The surface this nanobody covered on its target, a nucleoside transporter from Enterobacterales, was a stretch of β-strands bordered by loops. Valines and other nonpolar side chains lay along the strands, interspersed with glutamates and uncharged polar residues.

The target sequence: MKEGIYTVVFESSQQSVGEGVVVINNGRVHGGDMAFTIRGIMKRPVMELEVHYYNRDIPSVLGMEEDYWLEMSYREAGEGRYVFSGHVKGHPERMLKACAVFLTPLLK

The starting nanobody: EVQLVESGGGLVQPGGSLTLSCAASGFTVSDYLMAWYRQAPGKKRELVAYINRFDFINYMDSVKGRFTISRDNAKNSVYLQMNSLRAEDTAVYYCAKNDLGGRVPGSPRPAYWGQGTLVTVSS

The two are predicted to dock like this:
């Protein structure tokens, strides 16, 4: 996955939609939105993302009430465009799909 | 105060076109993810289309190629151009804004939703 800053739009199996920003650097994903932070290591076939729920005033699109891990796979869907699919670890019915689109390169 | 006012619904024959409008006040539409949902009588609400602040756009599969979401920042408005309408498109259409957390809830919530505008596709 190209290093850079990405906009992310994510959809849950409950038809909730959210958005955030992530940074891809040195095989790592860092980012989040106004409710959660996200950290992980890019790997195949499945990657794990740590989700820290820091602002409990904002409901989770996945209906989660505490910190959780996502199990996600991803594929390239065009230049600078990646699709992620997965679910909450231990809750396979809580599915998430996300699209990440490249915005800008990292500083050197 | 956040307000969303939908308009442009009506009766149209199959194959026809309508443009739905969502006039927003109390916030700037270009700062948020904006979405269109629809709900037919006796059916679950469906996410139809959305546009985020970076102009990323997506559609539900059954409307791709027929519907177009757009935003006019000068008018603080969001539009849904609906072409090649079918009977299955009959529903009340709702404009929705993400909440404070960058969310558009997929379940019924009174905040950040408009009143809806009825689209009826019938011969």
């Amino acid at each position: 996955m190209k290093e850079g800053i990405y906009t992310v739009v994510f959809e849950s199996s409950q038809q909730s939609v959210g958005e955030g920003v992530v940074v891809i650097n040195n095989g790592r994903v860092h980012g989040g939105d106004m409710a959660f932070t996200i950290r992980g290591i890019m790997k195949r076939p499945v990657m794990e993302l740590e989700v820290h729920y820091y602002n409990r005033d904002i409901p989770s699109v996945l209906g989660m009430e505490e910190d959780y891990w996502l199990e996600m796979s991803y594929r390239e869907a065009g230049e600078g465009r990646y699709v992620f699919s997965g679910h909450v670890k231990g809750h396979p019915e809580r599915m998430l799909k996300a699209c990440a689109v490249f915005l800008t390169p990292l500083l050197k | 105060e956040v307000q969303l006012v939908e308009s442009g619904g009506g009766l149209v024959q199959p194959g026809g076109s309508l443009t739905l409008s969502c006039a927003a006040s109390g916030f700037t539409v270009s700062d948020y993810l904006m979405a269109w949902y629809r709900q037919a009588p006796g059916k679950k609400r469906e996410l139809v289309a959305y546009i985020n602040r970076f102009d990323f756009i997506n559609y539900m599969d059954s409307v791709k190629g027929r519907f177009t979401i757009s935003r006019d920042n000068a008018k603080n408005s969001v539009y849904l151009q609906m072409n090649s309408l079918r009977a299955e498109d009959t529903a009340v259409y709702y404009c929705a804004k993400n909440d404070l957390g960058g969310r558009v809830p997929g379940s019924p919530r009174p905040a950040y939703w408009g009143q809806g505008t009825l689209v009826t596709v019938s011969s």

All structures and effects on binding described here came from computation, and none was measured. In each round a script made substitutions in the working design, meaning the best one so far. Residues are numbered sequentially along each chain, without an antibody numbering scheme.

With N52E introduced in round 1, predicted affinity for the target fell. The binder's N52, in CDR2, had hydrogen-bonded to target T7 and E19 and rested against V9. The glutamate variant could not be placed reliably, but a negative charge so close to E19 was a plausible source of repulsion. The starting sequence remained the working design.

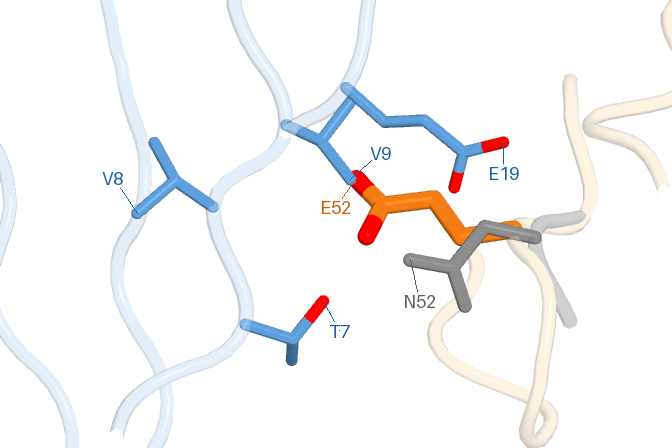
N52E overlaid on the earlier pose, with the old side chain in gray, the new one in orange, and target T7, V8, V9 and E19 in blue. In every panel, a dashed line is a polar contact in that particular model; the text follows the consensus of the predictions, so the two can differ.

Round 2 brought F54H/P105V, and computed affinity improved. In CDR2, F54 had lain against target T7 and L103, whereas histidine kept only T7. In CDR3, valine grazed target S16 just as proline had, and the binder's R103 lost its packing on target F10. These contacts did not explain the gain, and neither substitution could be credited alone. Both entered the working design.

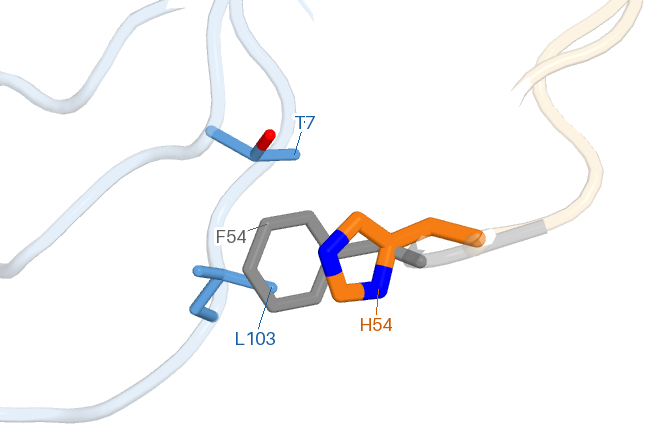
F54H beside target T7 and L103.

With L33F, in round 3, the nanobody was predicted to bind less well than the working design. L33, in CDR1, had nestled against target V17 and E19. The model found no dependable placement for the variant. Phenylalanine is also hydrophobic, so the trouble may have been its larger, rigid ring.

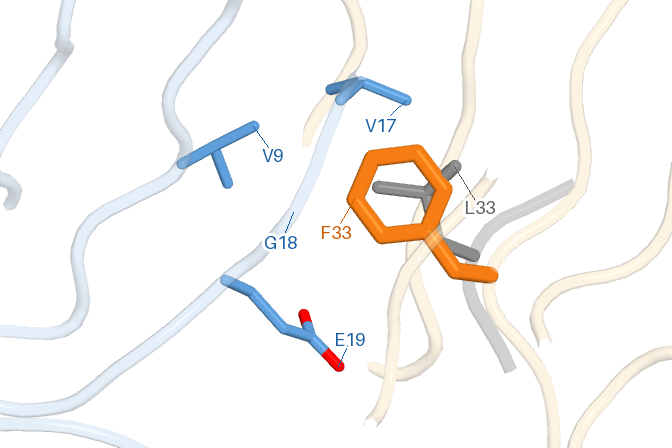
L33F with target V9, V17, G18 and E19.

When round 4 put L33N into the working design, modelled binding weakened greatly. Again the pose was uncertain. Asparagine is close to leucine in size, but its polar amide is a poor partner for a valine such as target V17. Together, the two rounds suggested that position 33 depended on both shape and hydrophobicity, and leucine stayed.

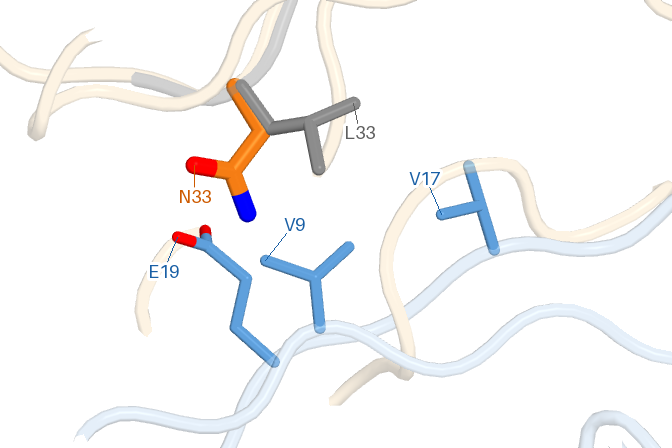
L33N overlaid on the earlier pose, near target V9, V17 and E19.

With R53F/N58R introduced into CDR2 in round 5, predicted affinity fell sharply. R53 had only brushed target E19, while N58 had hydrogen-bonded to target E11. The pair removed a positive charge near one glutamate and put a much longer side chain near the other. Without a trustworthy structure, or either substitution tested alone, the cause stayed open.

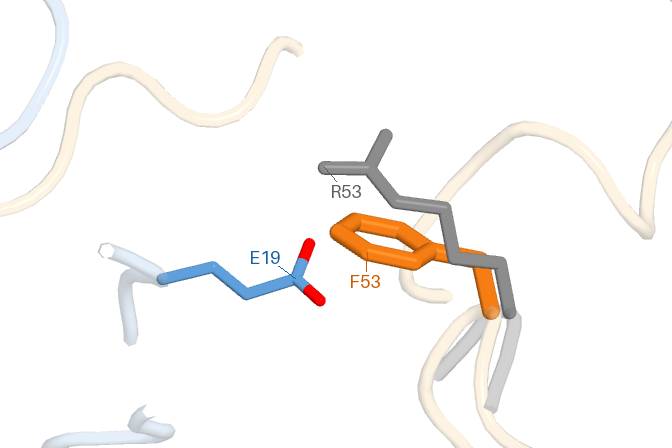
R53F overlaid on the earlier pose, beside target E19.

Round 6 tried F56P, and computed affinity worsened severely. F56, in CDR2, had covered target V9 and C99, a nonpolar patch on the strands. The variant had no reliable pose. Proline has little reach and constrains the backbone, so it may have left the patch uncovered, distorted the loop, or both.

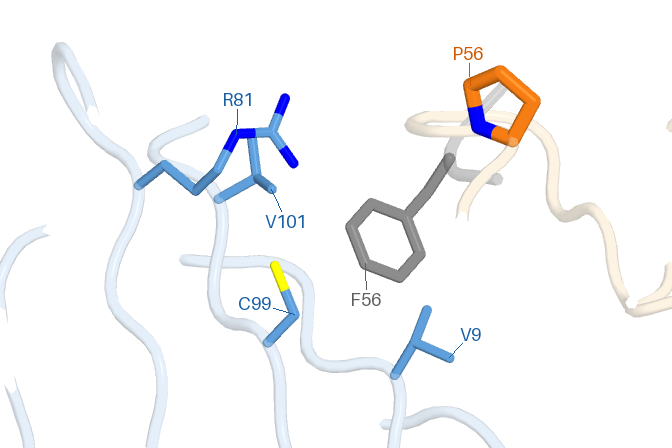
F56P with target V9, R81, C99 and V101.

With R103L/G106Q, round 7's nanobody ranked below the working design in predicted binding. In CDR3, R103 had lain along the target loop at I58, S60 and V61 and hydrogen-bonded to the backbone of P59, while G106 had skimmed target Q15 and S16. A leucine side chain cannot make that hydrogen bond, which may have mattered, but the pose was uncertain and the two effects could not be separated.

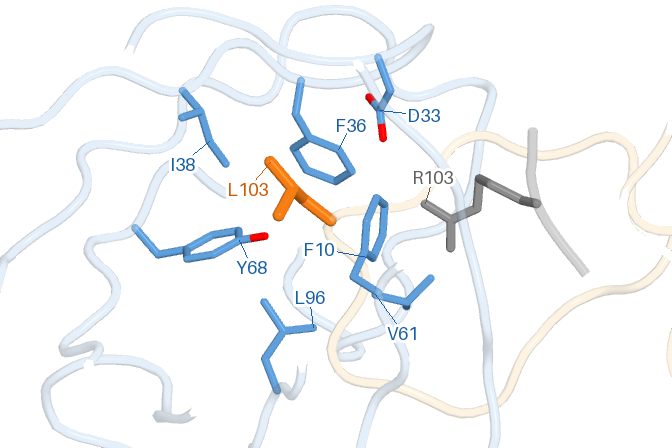
R103L overlaid on the earlier pose, among target residues including F10, D33, F36 and V61.

When F56L was introduced in round 8, modelled binding improved greatly. Leucine kept phenylalanine's contacts with target V9 and C99 and also reached T7 and V101. Its CDR2 neighbours gained too: N52 hydrogen-bonded to target T7, H54 met target L103, and the backbone of I57 bonded to target R81, although Y50 lost its packing against target V17. The smaller, branched side chain probably fitted the nonpolar patch more closely and let the loop settle around it. F56L was carried forward.

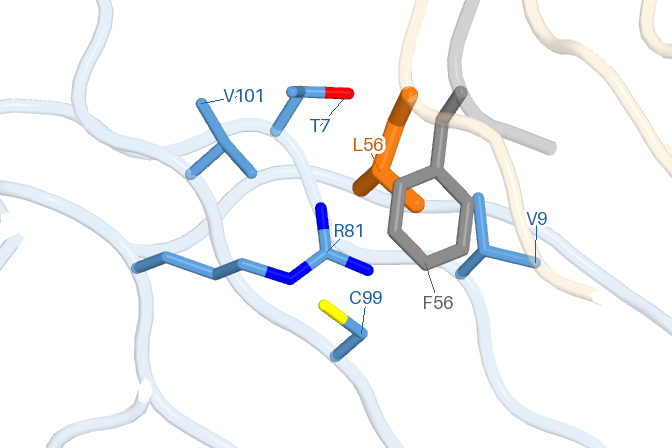
F56L with target T7, V9, R81, C99 and V101.

With N58Y introduced in round 9, predicted affinity dropped steeply. In this working design, N58 made only glancing contact with target E11 and R81. Tyrosine formed a hydrogen bond to E11, but the binder's N52 lost its bond to target E19. Accommodating the ring may have disturbed CDR2 at a cost the new bond could not repay.

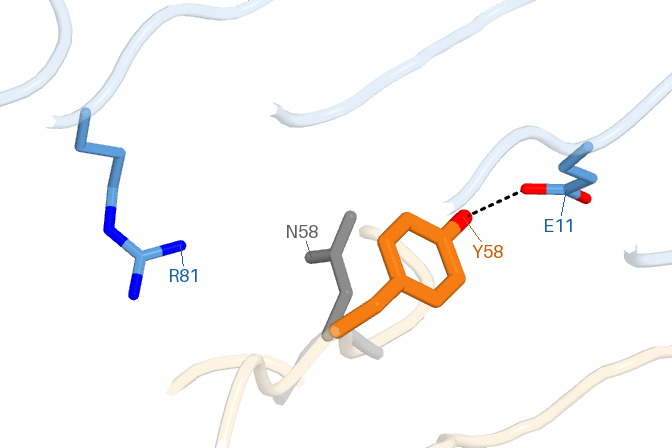
N58Y near target E11 and R81.

Round 10 tested L56W, and computed affinity became far worse. Tryptophan touched the same target residues as leucine: T7, V9, C99 and V101. Around it, however, the binder's N52 lost its bond to T7 and its packing on V9, and H54 lost T7, though Y50 regained target V17. The bulky indole seemed to reach the patch at its neighbours' expense, in keeping with leucine's advantage over phenylalanine. L56 stayed.

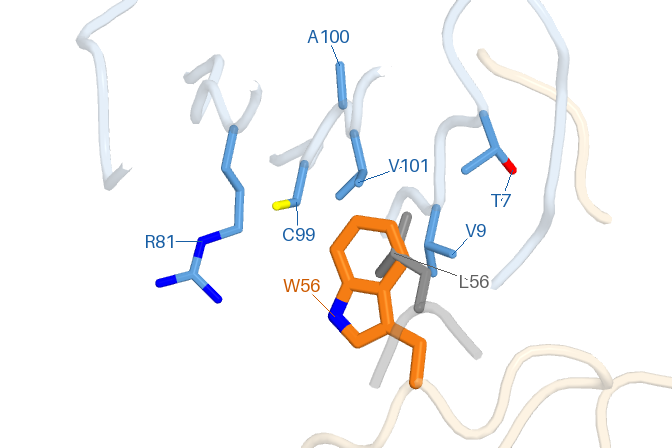
L56W with target T7, V9, R81, C99, A100 and V101.

With V104I, in round 11, the nanobody was predicted to bind better than the working design. Valine and isoleucine at this CDR3 position both made a backbone-to-backbone hydrogen bond with target V17, so the contacts offered no clear explanation. Isoleucine preserves the β-branching that suits an extended backbone, and its extra nonpolar surface may have helped. V104I was kept.

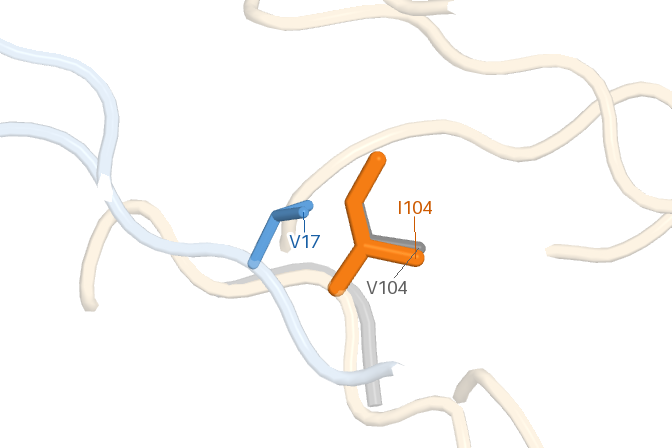
V104I beside target V17.

When Y50M/H54W went into CDR2 in round 12, modelled binding weakened. Methionine retained tyrosine's contact with target V9 and added V17, while tryptophan lay against target T7 and L103 as histidine had. The binder's L33, meanwhile, lost its packing on V9. That loss might have contributed, but it could not be assigned to either substitution, and both were dropped.

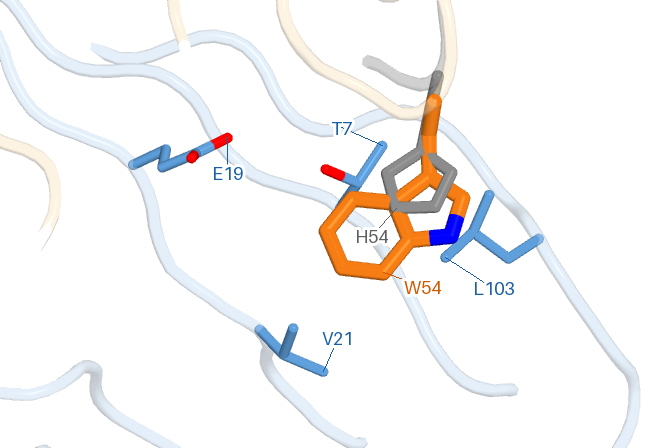
H54W with target T7, E19, V21 and L103.

With L100P introduced in round 13, predicted affinity fell. L100, in CDR3, had made no consistent contact with the target. Proline packed against target M34, but the nanobody shifted, and its R103 lost a salt bridge to target D33 along with packing on F10 and I58. Stiffening the loop appeared to buy a local contact at the price of a more valuable anchor, and the working design was unchanged.

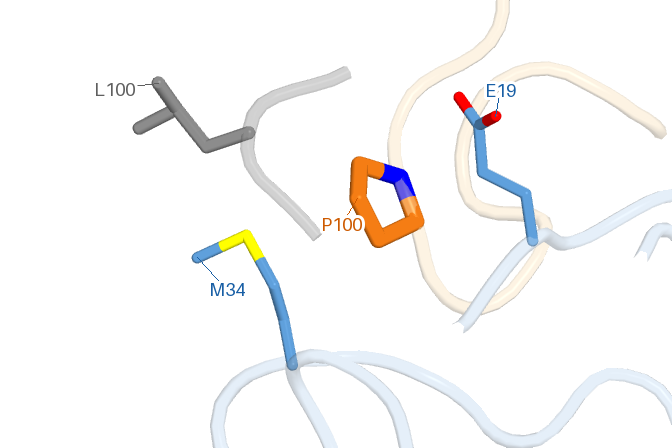
L100P near target E19 and M34, with the old binder overlaid on the new pose.

Round 14 brought G101I/G106Q to CDR3, and computed affinity worsened. G101 had lightly touched target M34 and I58, and isoleucine packed against I58. Glutamine at 106 made no lasting contact where glycine had grazed target S16. The pose moved, and the binder's R103 again let go of target F10, D33 and I58. Isoleucine might have crowded the arginine out, although replacing either glycine could have reshaped the loop.

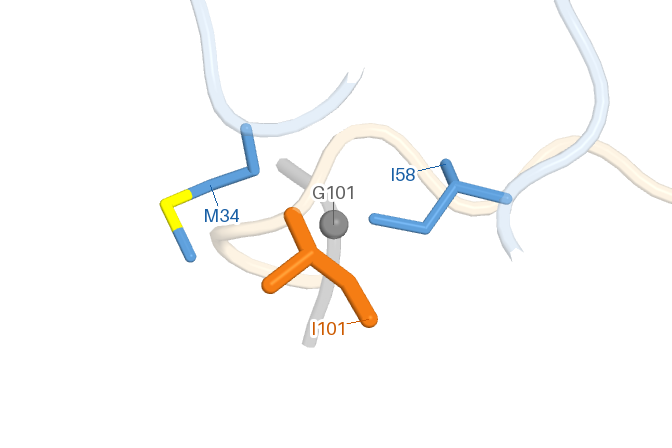
G101I near target M34 and I58.

With Y50I/R103L, round 15's nanobody ranked far below the working design in predicted binding. Isoleucine preserved position 50's contact with target V9. Leucine at 103 packed on target F10 and I38 and bonded to D33 through backbone, but arginine's salt bridge, its contact with I58 and its bond to P59 were gone. In the shifted pose, the binder's V105 and G106 paired with the backbone of target V61 and S60, while I104 lost its bond to target V17 and V105 left target P59. The new pairing apparently did not make up for the old arrangement.

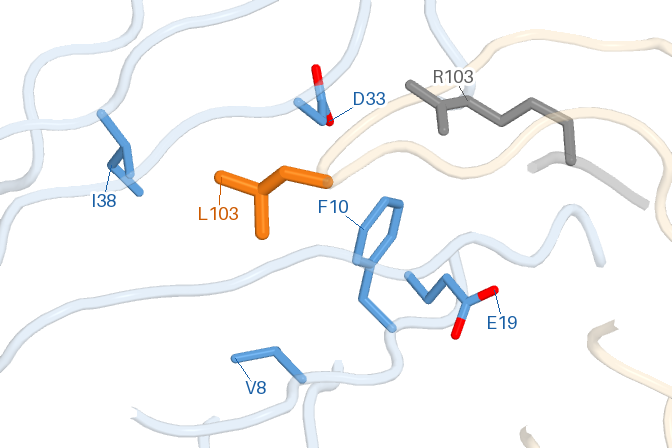
R103L with target V8, F10, E19, D33 and I38, the old binder overlaid on the new pose.

When N58S was introduced in round 16, modelled binding was essentially unchanged. Asparagine had just reached target R81 and C99, and serine just reached R81. Given the results with tyrosine and the arginine-containing pair, this peripheral position seemed to tolerate small polar residues better than large ones. The working design kept N58.

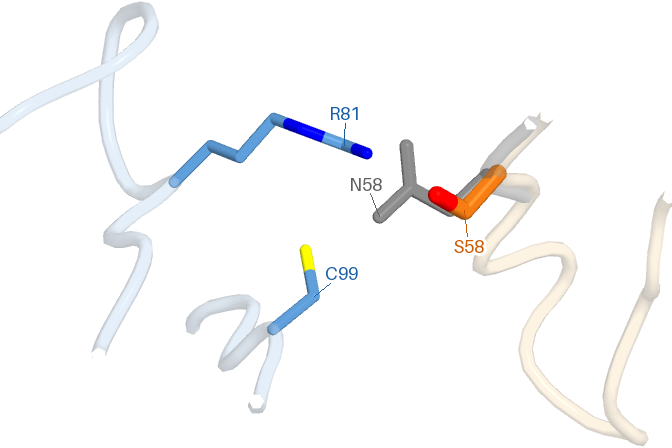
N58S near target R81 and C99.

With Y50V/R103L introduced in round 17, predicted affinity fell a long way. Valine only skimmed target V9 and V17, where tyrosine had packed on V9. The pose shifted, and leucine at 103 settled among target V8, G20, V21, V22, G31 and I38, with a backbone hydrogen bond to D33 in place of the salt bridge. The binder's N98 gained a bond to the backbone of target V17, but I104 lost its own, and V105 again left target P59. Every variant containing R103L had fared poorly, which pointed to the arginine's importance, although it was never replaced alone.

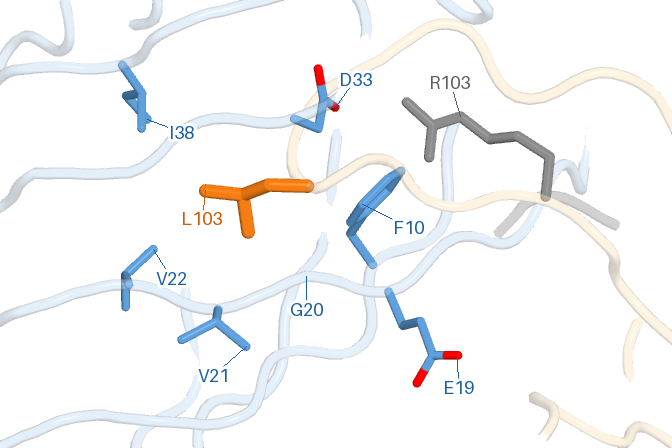
R103L among target residues including G20, V21, V22, D33 and I38, with the old binder overlaid on the new pose.

Round 18 tested L100P/G106S, and computed affinity improved. Where glycine had only grazed target S16, serine packed against Q15 and made a backbone hydrogen bond to S16. Proline, replacing a leucine with no regular partner, lightly touched target M34. The binder's V105 lost its packing on target P59, but this time R103 held its contacts. Since L100P alone had hurt the same working design, G106S accounted for the difference, perhaps by securing the far side of CDR3. Whether proline added anything alongside serine was not tested. Both were kept.

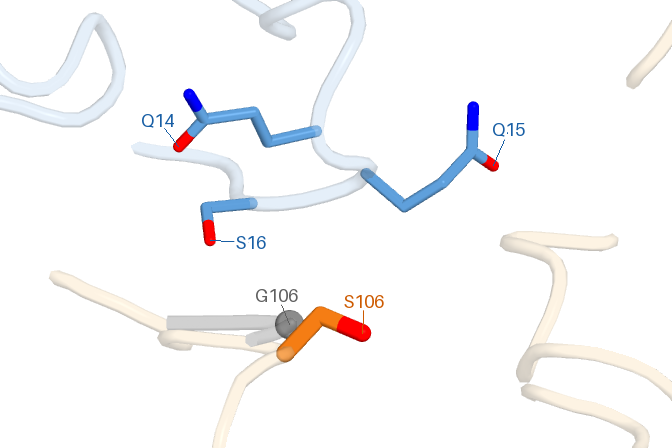
G106S with target Q14, Q15 and S16.

The best design overall therefore carried F54H/F56L/L100P/V104I/P105V/G106S. Its interface was modelled with confidence, and it was predicted to bind far better than the starting nanobody.

Its sequence: EVQLVESGGGLVQPGGSLTLSCAASGFTVSDYLMAWYRQAPGKKRELVAYINRHDLINYMDSVKGRFTISRDNAKNSVYLQMNSLRAEDTAVYYCAKNDPGGRIVSSPRPAYWGQGTLVTVSS

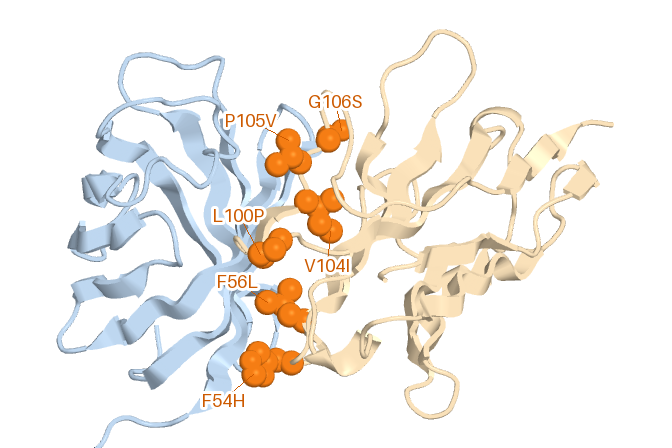
The whole final complex, with the target in pale blue, the binder in pale orange and the side chains that differ from the start as orange spheres.

On the target's strands, the predictions favored medium-sized aliphatic side chains: the binder's L56 on the patch around target T7, V9, C99 and V101, and its L33 over target V9 and V17 through E19. Around these, they favored keeping a neutral N52 to hydrogen-bond with target T7, Y50 against target V9, H54 against target T7 and L103, and a small polar residue at binder position 58. The framework's Y37 and L47 also met the target near Q15 and V17, but were never varied.

In CDR3, the predictions favored backbone pairing of G102 and I104 with target E19 and V17, a serine at 106 (tested alongside P100) beside target Q15 and S16, and a long, positively charged R103 reaching target D33 and the backbone of P59. They argued against aromatic bulk at binder positions 33, 56 and 58, asparagine at 33, proline at 56 and an acid at 52. They also disfavored CDR3 changes that made new contacts while giving up R103's hold on the target or the backbone pairing with target V17.